# Fitting a nanobody to a DUF2019 protein

A tryptophan on one of the target's helices is the landmark of this site, with a large, flat ring that can shelter among a binder's side chains. The target is a DUF2019 domain-containing protein from Pseudobutyrivibrio, possibly just one domain of it, and the binder is a 112-residue nanobody.

Target sequence: MTKIKSIEEIISIFSDFAEIKRDVFEGGDYKKLNRYEKKLVKIFKSFEENEEYGYYCIDELLNSHDIVILNKVATYCLALNYRVDDAENILRNIRDSKECGMSSLEAKWSLESWKKNGKFVIYRI

Starting nanobody: EVQLVESGGGLVQAGGSLRLSCVASGIDFEDNIIAWYRQPPGNERDWVATIYREDTMYADSVKGRFTVSRDNAKNTLYLQMNSLEPEDTATYYCWDYMNNIWGQGTLVTVSS

The two are predicted to dock like this:
Amino acid sequence: MTKIKSIEEIISIFSDFAEIKRDVFEGGDYKKLNRYEKKLVKIFKSFEENEEYGYYCIDELLNSHDIVILNKVATYCLALNYRVDDAENILRNIRDSKECGMSSLEAKWSLESWKKNGKFVIYRI
Amino acid sequence: EVQLVESGGGLVQAGGSLRLSCVASGIDFEDNIIAWYRQPPGNERDWVATIYREDTMYADSVKGRFTVSRDNAKNTLYLQMNSLEPEDTATYYCWDYMNNIWGQGTLVTVSS
Repeated sequence: MTKIKSIEEIISIFSDFAEIKRDVFEGGDYKKLNRYEKKLVKIFKSFEENEEYGYYCIDELLNSHDIVILNKVATYCLALNYRVDDAENILRNIRDSKECGMSSLEAKWSLESWKKNGKFVIYRI
Repeated sequence: EVQLVESGGGLVQAGGSLRLSCVASGIDFEDNIIAWYRQPPGNERDWVATIYREDTMYADSVKGRFTVSRDNAKNTLYLQMNSLEPEDTATYYCWDYMNNIWGQGTLVTVSS
């Protein structure tokens, strides 16, 4: 079992993820994003295994001003049934923002999936 | 692990048709949101179409010309492209939104 990461490491990893994802949408290397997602999968699994730790990390990440991070972490909230009302509000704000570009469509898709199924399943690996 | 592999790209004349495939492993297409994106040469990636269960969405530029569908028995997503125009020239990518995994892409070139 991999040791849990410090909150500073978690914040750094999510910040890097956001930069890499924006780069891909601007024409950058999709393979780098795919490899980096493997780190996020492991982090999410550690949140599932260590509920108190996961909620703490999510709470800290939800203080971010980065829309890409907020969008991703809101989906974690839905997947874990944690702070669902806050996650829905975040996703609605992103969906309705003209400045959120790629994230606006993703937020719309997440909300529609959540509404239709009453659950949100990620990282089924 | 989750993997997406696109195929079916090639050279086609304007007005023609082409069918792209995205074969997945390690993913349940039925309960997942899958999208097609395209990247024209020297440009950013543009959203093309999305399928989730029976619901489909399309970019305005392709409505009426492109159709997304899936075959759950083959774990395959399709993009049927009709009435192709030179501006449809791009590398087409399949994207699993919920796992945030991109395929390698397949090149479509539409000649006039």

Numbering runs sequentially along each chain, without an antibody scheme. All structures and binding effects here are computed, and none has been tested experimentally.

That tryptophan is W109, initially surrounded by nanobody residues I33, A35, Y37, W47, T50, M57, W95 and Y97. Each trial modifies the working design, the best so far, and is compared with it.

## Y52→S, W95→N and Y97→H

What happens when three aromatic residues shrink?

The substitutions are predicted to impair binding and are dropped. In CDR2, Y52 hydrogen-bonds to target S113 and N117, while W95 and Y97 in CDR3 lie against target E106 and W109. Losing so much surface at once may be responsible, but the variant has no reliable pose.

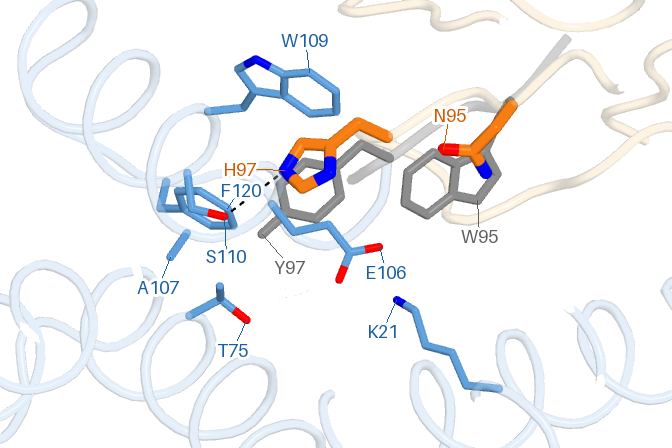
Y97→H and W95→N near target E106, W109 and S110, with old side chains gray, new ones orange and target residues blue. Only one of the repeated predictions is pictured each time, with dashes for its possible hydrogen bonds; only those that persist from model to model count as bonds in the text.

## D55→E and N99→I

How do a longer acid and a branched hydrocarbon fare?

This pair underperforms in silico and is set aside. D55 in CDR2 forms a salt bridge with target K116, and N99 in CDR3 hydrogen-bonds to the backbone of target Y123. Glutamate keeps the charge, but isoleucine's side chain cannot hydrogen-bond, a possible cost that the uncertain model cannot confirm.

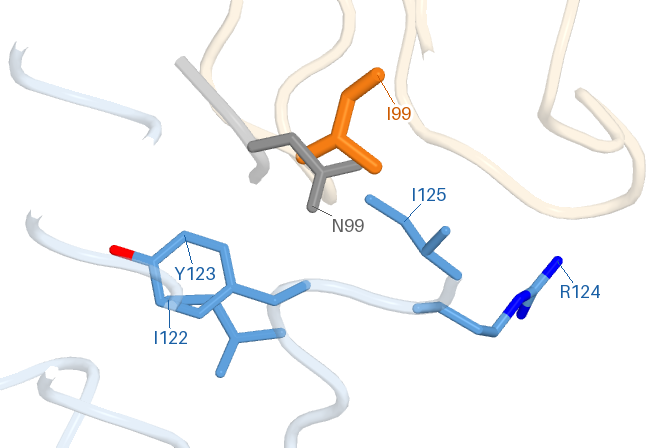
N99→I beside target I122, Y123 and R124.

## D55→N, Y97→W and N99→L

What if a charge goes and CDR3 becomes more hydrophobic?

Binding is predicted to weaken sharply, so nothing is kept. The substitutions remove the charge facing target K116, the hydroxyl available to target E106 and S110, and the amide beside target Y123. Without a dependable pose, their effects cannot be separated.

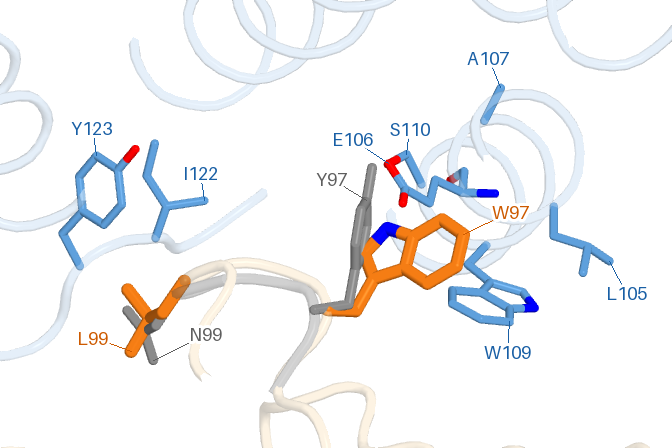
Y97→W and N99→L, laid onto the earlier pose, near target E106, W109 and Y123.

## I33→L, T50→P and I101→N

How does the interface respond to reshaped packing residues?

These substitutions are expected to reduce affinity and are discarded. I33 in CDR1 and T50 in CDR2 touch target W109, and I101 in CDR3 rests on target N34. Proline could distort the backbone, though the variant's placement is too uncertain to tell.

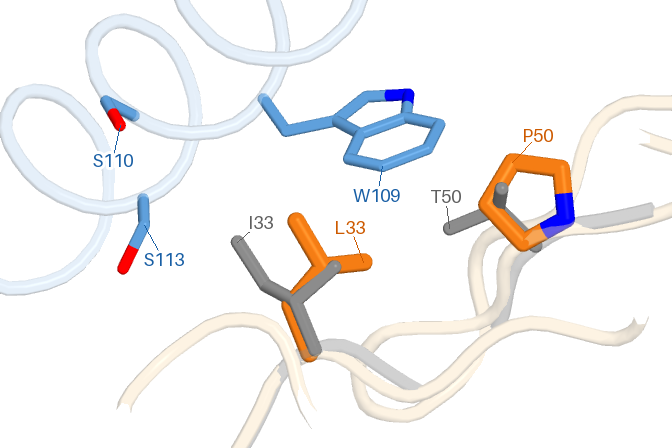
I33→L and T50→P, overlaid on the earlier pose, beside target W109 and S113.

## D28→A, D31→N and M57→K

What does a more positive binder do?

It underperforms in silico and is left behind. In CDR1, D28 pairs with target R124, which D31 only grazes. M57 in CDR2 lies against target K108 and W109, so lysine there might meet repulsion. No trustworthy pose emerges to check this.

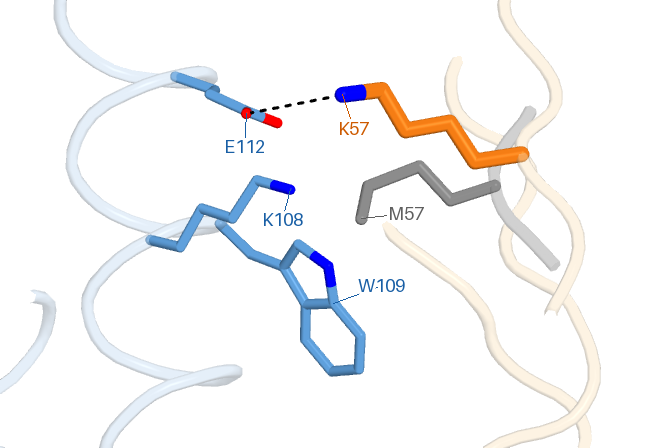
M57→K near target K108, W109 and E112.

## R53→D and Y97→N

What follows from a charge reversal and a smaller residue at 97?

Predicted binding is essentially unchanged, and the starting design stays. D53 in CDR2 gains a salt bridge to target K116, which R53 hardly reaches. N97 gives up the tyrosine's hydrogen bonds and only brushes target E106 and S110, while binder D28 loses target R124. Gains and losses may cancel.

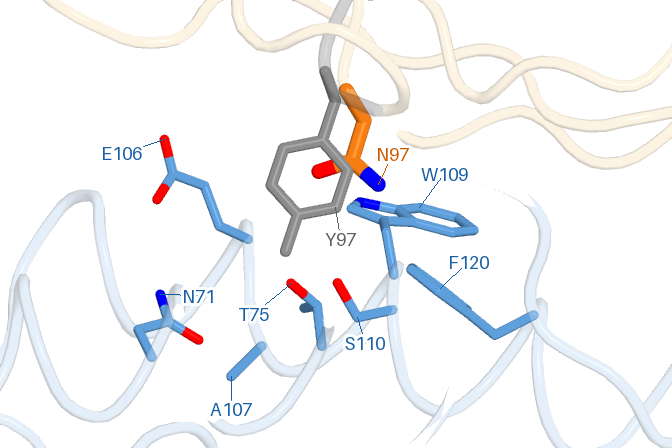
Y97→N near target E106, W109 and S110.

## I33→L, W95→H and Y97→Q

What if three neighbors of target W109 change together?

The combination is predicted to impair binding severely and is rejected. All three original side chains touch that ring, and W95 also meets target F25. Thinner hydrophobic cover is a plausible cause, although the variant cannot be placed with confidence.

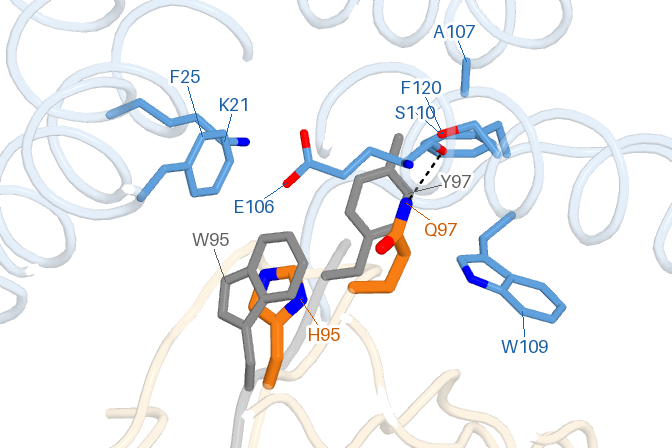
Y97→Q and W95→H near target F25, E106 and W109.

## D31→K, Y52→K and Y97→R

How are three basic side chains received?

They are expected to reduce affinity greatly and are not retained. Positions 31 and 52 sit near target R124 and K116, respectively, so like charges may repel. Arginine at 97 could in principle pair with target E106, but the model settles on no clear arrangement.

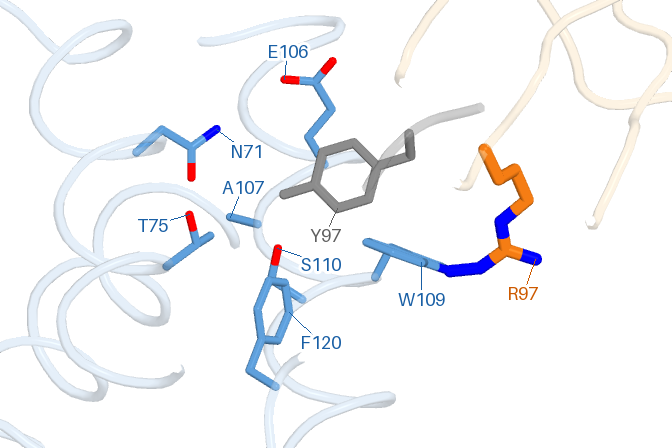
Y97→R near target E106, W109 and S110.

## R53→Q, W95→K and M98→A

What comes of trading hydrophobic bulk for lysine and alanine?

The variant underperforms badly in silico and goes no further. R53 has little contact to lose, but W95 touches target F25 and W109, and M98 in CDR3 touches target F120. Their replacements probably cover these rings poorly, though the pose is unresolved.

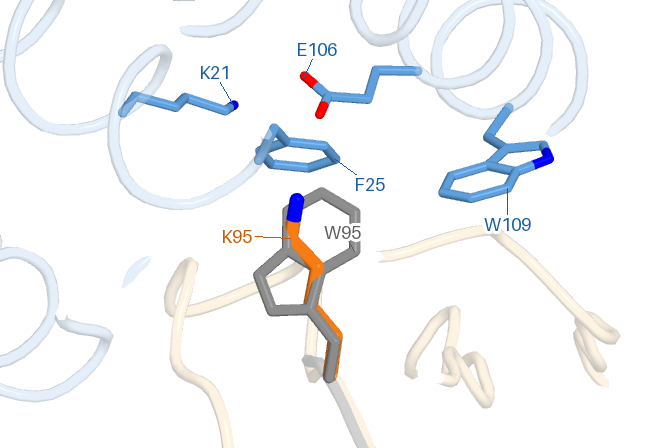
W95→K, placed on the earlier pose, near target K21, F25 and W109.

## T50→I, W95→Y and Y97→F

What happens if the aromatic positions stay aromatic?

These substitutions are predicted to weaken binding considerably and are dropped. All three positions border target W109. Isoleucine and phenylalanine each remove a hydroxyl, and tyrosine shrinks the ring at 95. With no credible pose, the contacts leave the result unexplained.

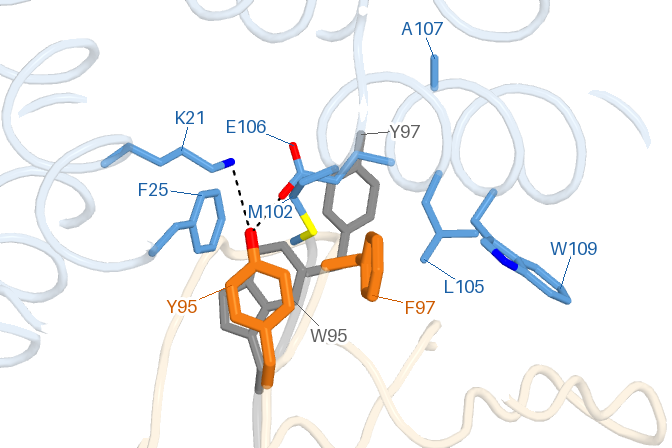
Y97→F and W95→Y near target F25, E106 and W109.

## D55→Y and N99→L

How do a ring at 55 and leucine at 99 behave?

Affinity is expected to fall steeply, and neither is kept. The side chains bonding to target K116 and Y123 are both replaced, and the pose becomes uncertain. Every hydrophobic replacement of N99 has accompanied a predicted loss, suggesting its amide matters, though it never changes alone.

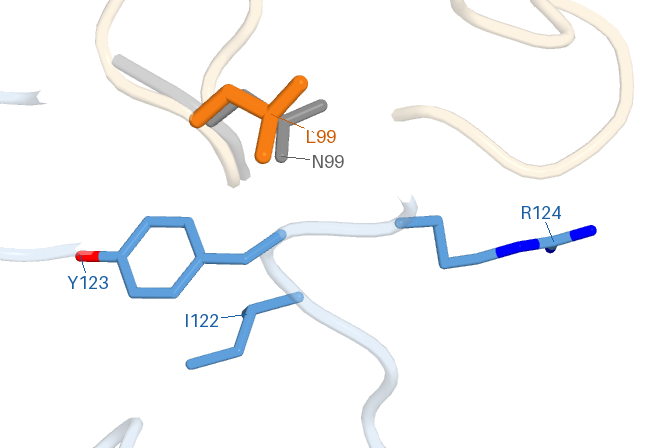
N99→L, superimposed on the earlier pose, beside target I122, Y123 and R124.

## D28→E, I33→S and D55→L

What if position 33 turns polar while two acids change?

The set is predicted to impair binding heavily and is discarded. Glutamate might still reach target R124, but leucine cannot form a salt bridge with target K116, and serine offers target W109 little surface. The model gives no firm placement to distinguish these effects.

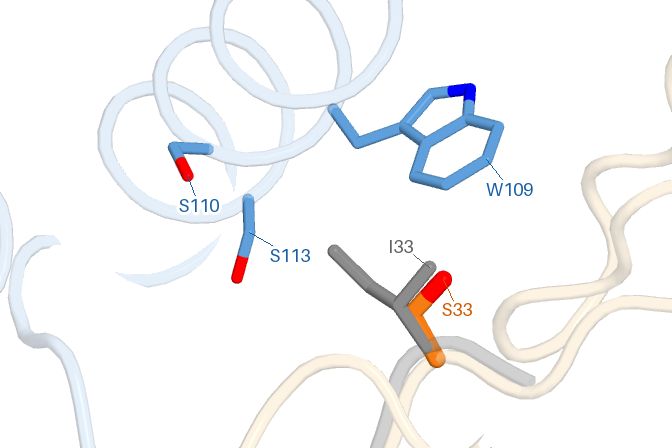
I33→S, laid onto the earlier pose, near target W109, S110 and S113.

## D28→W, W95→Y and M98→L

What do a new ring, a smaller ring and a leucine bring?

Together they are predicted to improve binding, and they enter the working design. W28 rests against target R124 in place of the salt bridge. Y95 touches target M102 and hydrogen-bonds to target E106, while L98 preserves contact with target F120. Binder N100 also gains a hydrogen bond to target K72. Since W95→Y appeared in an earlier predicted loss, its companions seem to matter.

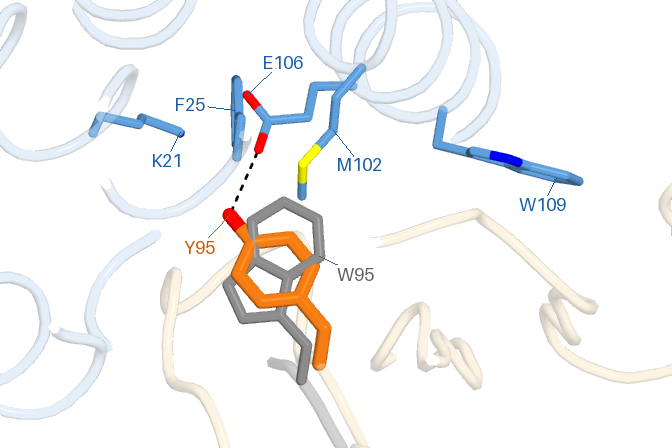
W95→Y near target K21, M102 and E106.

## Y97→N and N100→D

How does an acid in CDR3 fare alongside asparagine at 97?

The pair is expected to enhance affinity and is carried forward. N100 touched target E37 and hydrogen-bonded to K72. D100 instead forms salt bridges with target K21 and K72 and meets F17 and L33. N97 keeps contact with target E106 but loses W109. The lysine pairing plausibly outweighs repulsion from nearby E106, although neither substitution is tested alone.

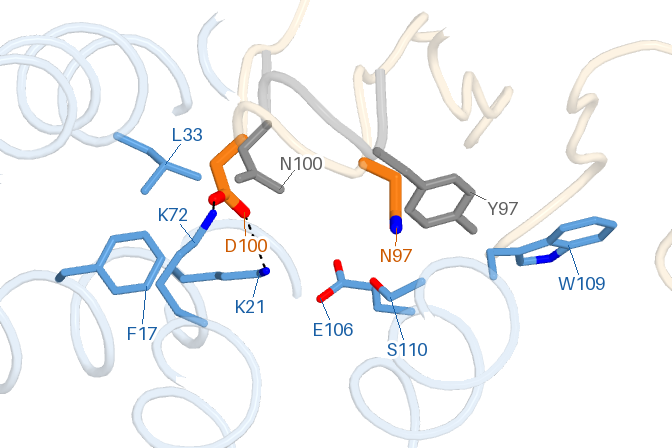
N100→D and Y97→N near target K21, K72 and E106.

## Y52→S, D55→F and N97→L

What if CDR2's ring moves from 52 to 55 and position 97 becomes leucine?

This variant outperforms the working design in silico and replaces it. S52 makes no lasting contact, and F55 gives up the salt bridge to target K116. However, F55 spreads across target W109, E112 and S113, L97 regains W109, and binder A35 and W47 also meet that ring. Fuller enclosure of the tryptophan may explain the gain, with the smaller serine perhaps making room.

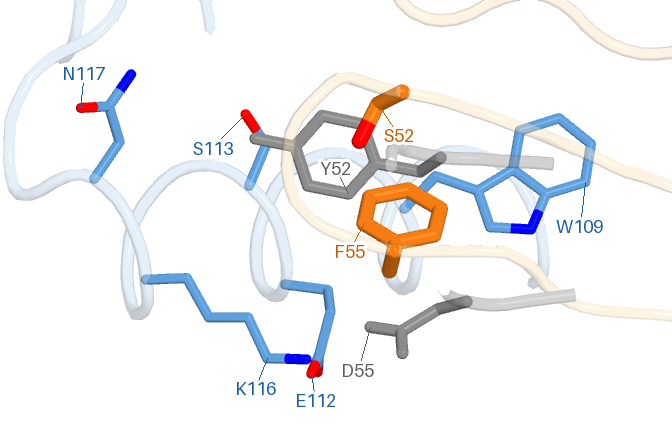
D55→F and Y52→S near target W109, E112 and S113.

## R53→F, D100→G and I101→G

What is the effect of a ring in CDR2 and two glycines in CDR3?

Binding is predicted to weaken drastically, so the working design stands. R53 only skims target N117, but the glycines remove the acid pairing with target K21 and K72 and the side chain against N34 and E37. They may also loosen the loop, though no convincing pose is available.

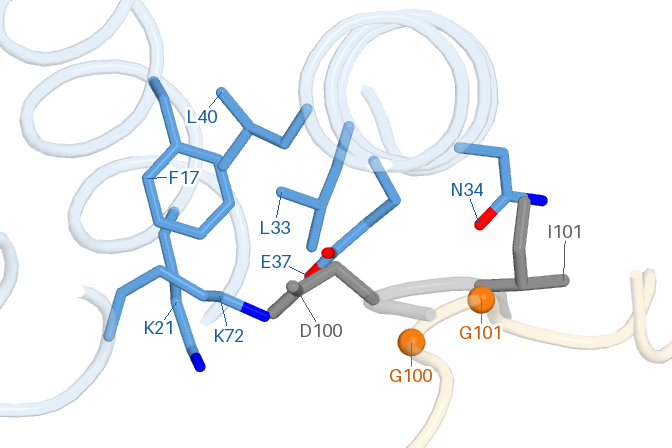
D100→G and I101→G near target K21, N34, E37 and K72.

## A35→H and L98→F

What happens with larger side chains at 35 and 98?

They are expected to reduce affinity substantially and are not adopted. H35 in CDR1 still touches target W109. F98 keeps target F120 and the backbone hydrogen bond to K72, but trades I122 for S110 and S113. Binder E54 loses its hydrogen bonds to target K116 and N117. Crowding may displace CDR2, yet other contacts form, so the explanation is incomplete.

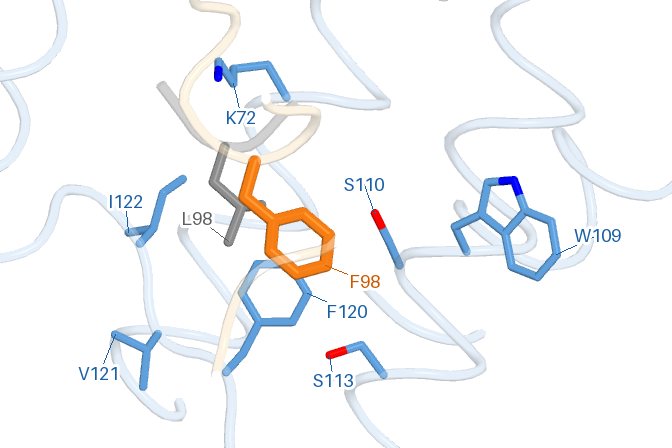
L98→F near target S110, S113, F120 and I122.

## The resulting design

The best design carries D28→W, Y52→S, D55→F, W95→Y, Y97→L, M98→L and N100→D. It far outperforms the start in silico, with a confidently modeled interface.

Final nanobody: EVQLVESGGGLVQAGGSLRLSCVASGIWFEDNIIAWYRQPPGNERDWVATISREFTMYADSVKGRFTVSRDNAKNTLYLQMNSLEPEDTATYYCYDLLNDIWGQGTLVTVSS

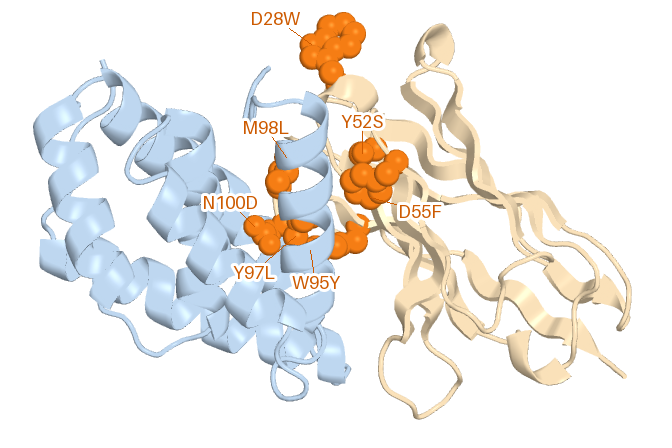
The final complex, with the target pale blue, the binder pale orange and side chains that differ from the start as orange spheres.

## What this target wants

The predictions favor a close, largely hydrophobic enclosure for target W109, built from binder I33, A35, Y37, W47, T50, F55, M57 and L97. Framework Y37 and W102 cover target F25, and leucine at 98 fits against target F120 and I122.

Around that core, the models favor an acid at 100 for target K21 and K72, a tyrosine at 95 that finally hydrogen-bonds to K21, and E54 bonding to target S113, K116 and N117. The original salt bridges from 28 and 55 appear dispensable.

The predictions discourage added positive charge near the target's basic residues, hydrophobic residues at 99, glycines at 100 and 101, and enlarging 35 and 98 together. Every trial combines substitutions, so these preferences are inferred from groups and may depend on neighboring residues.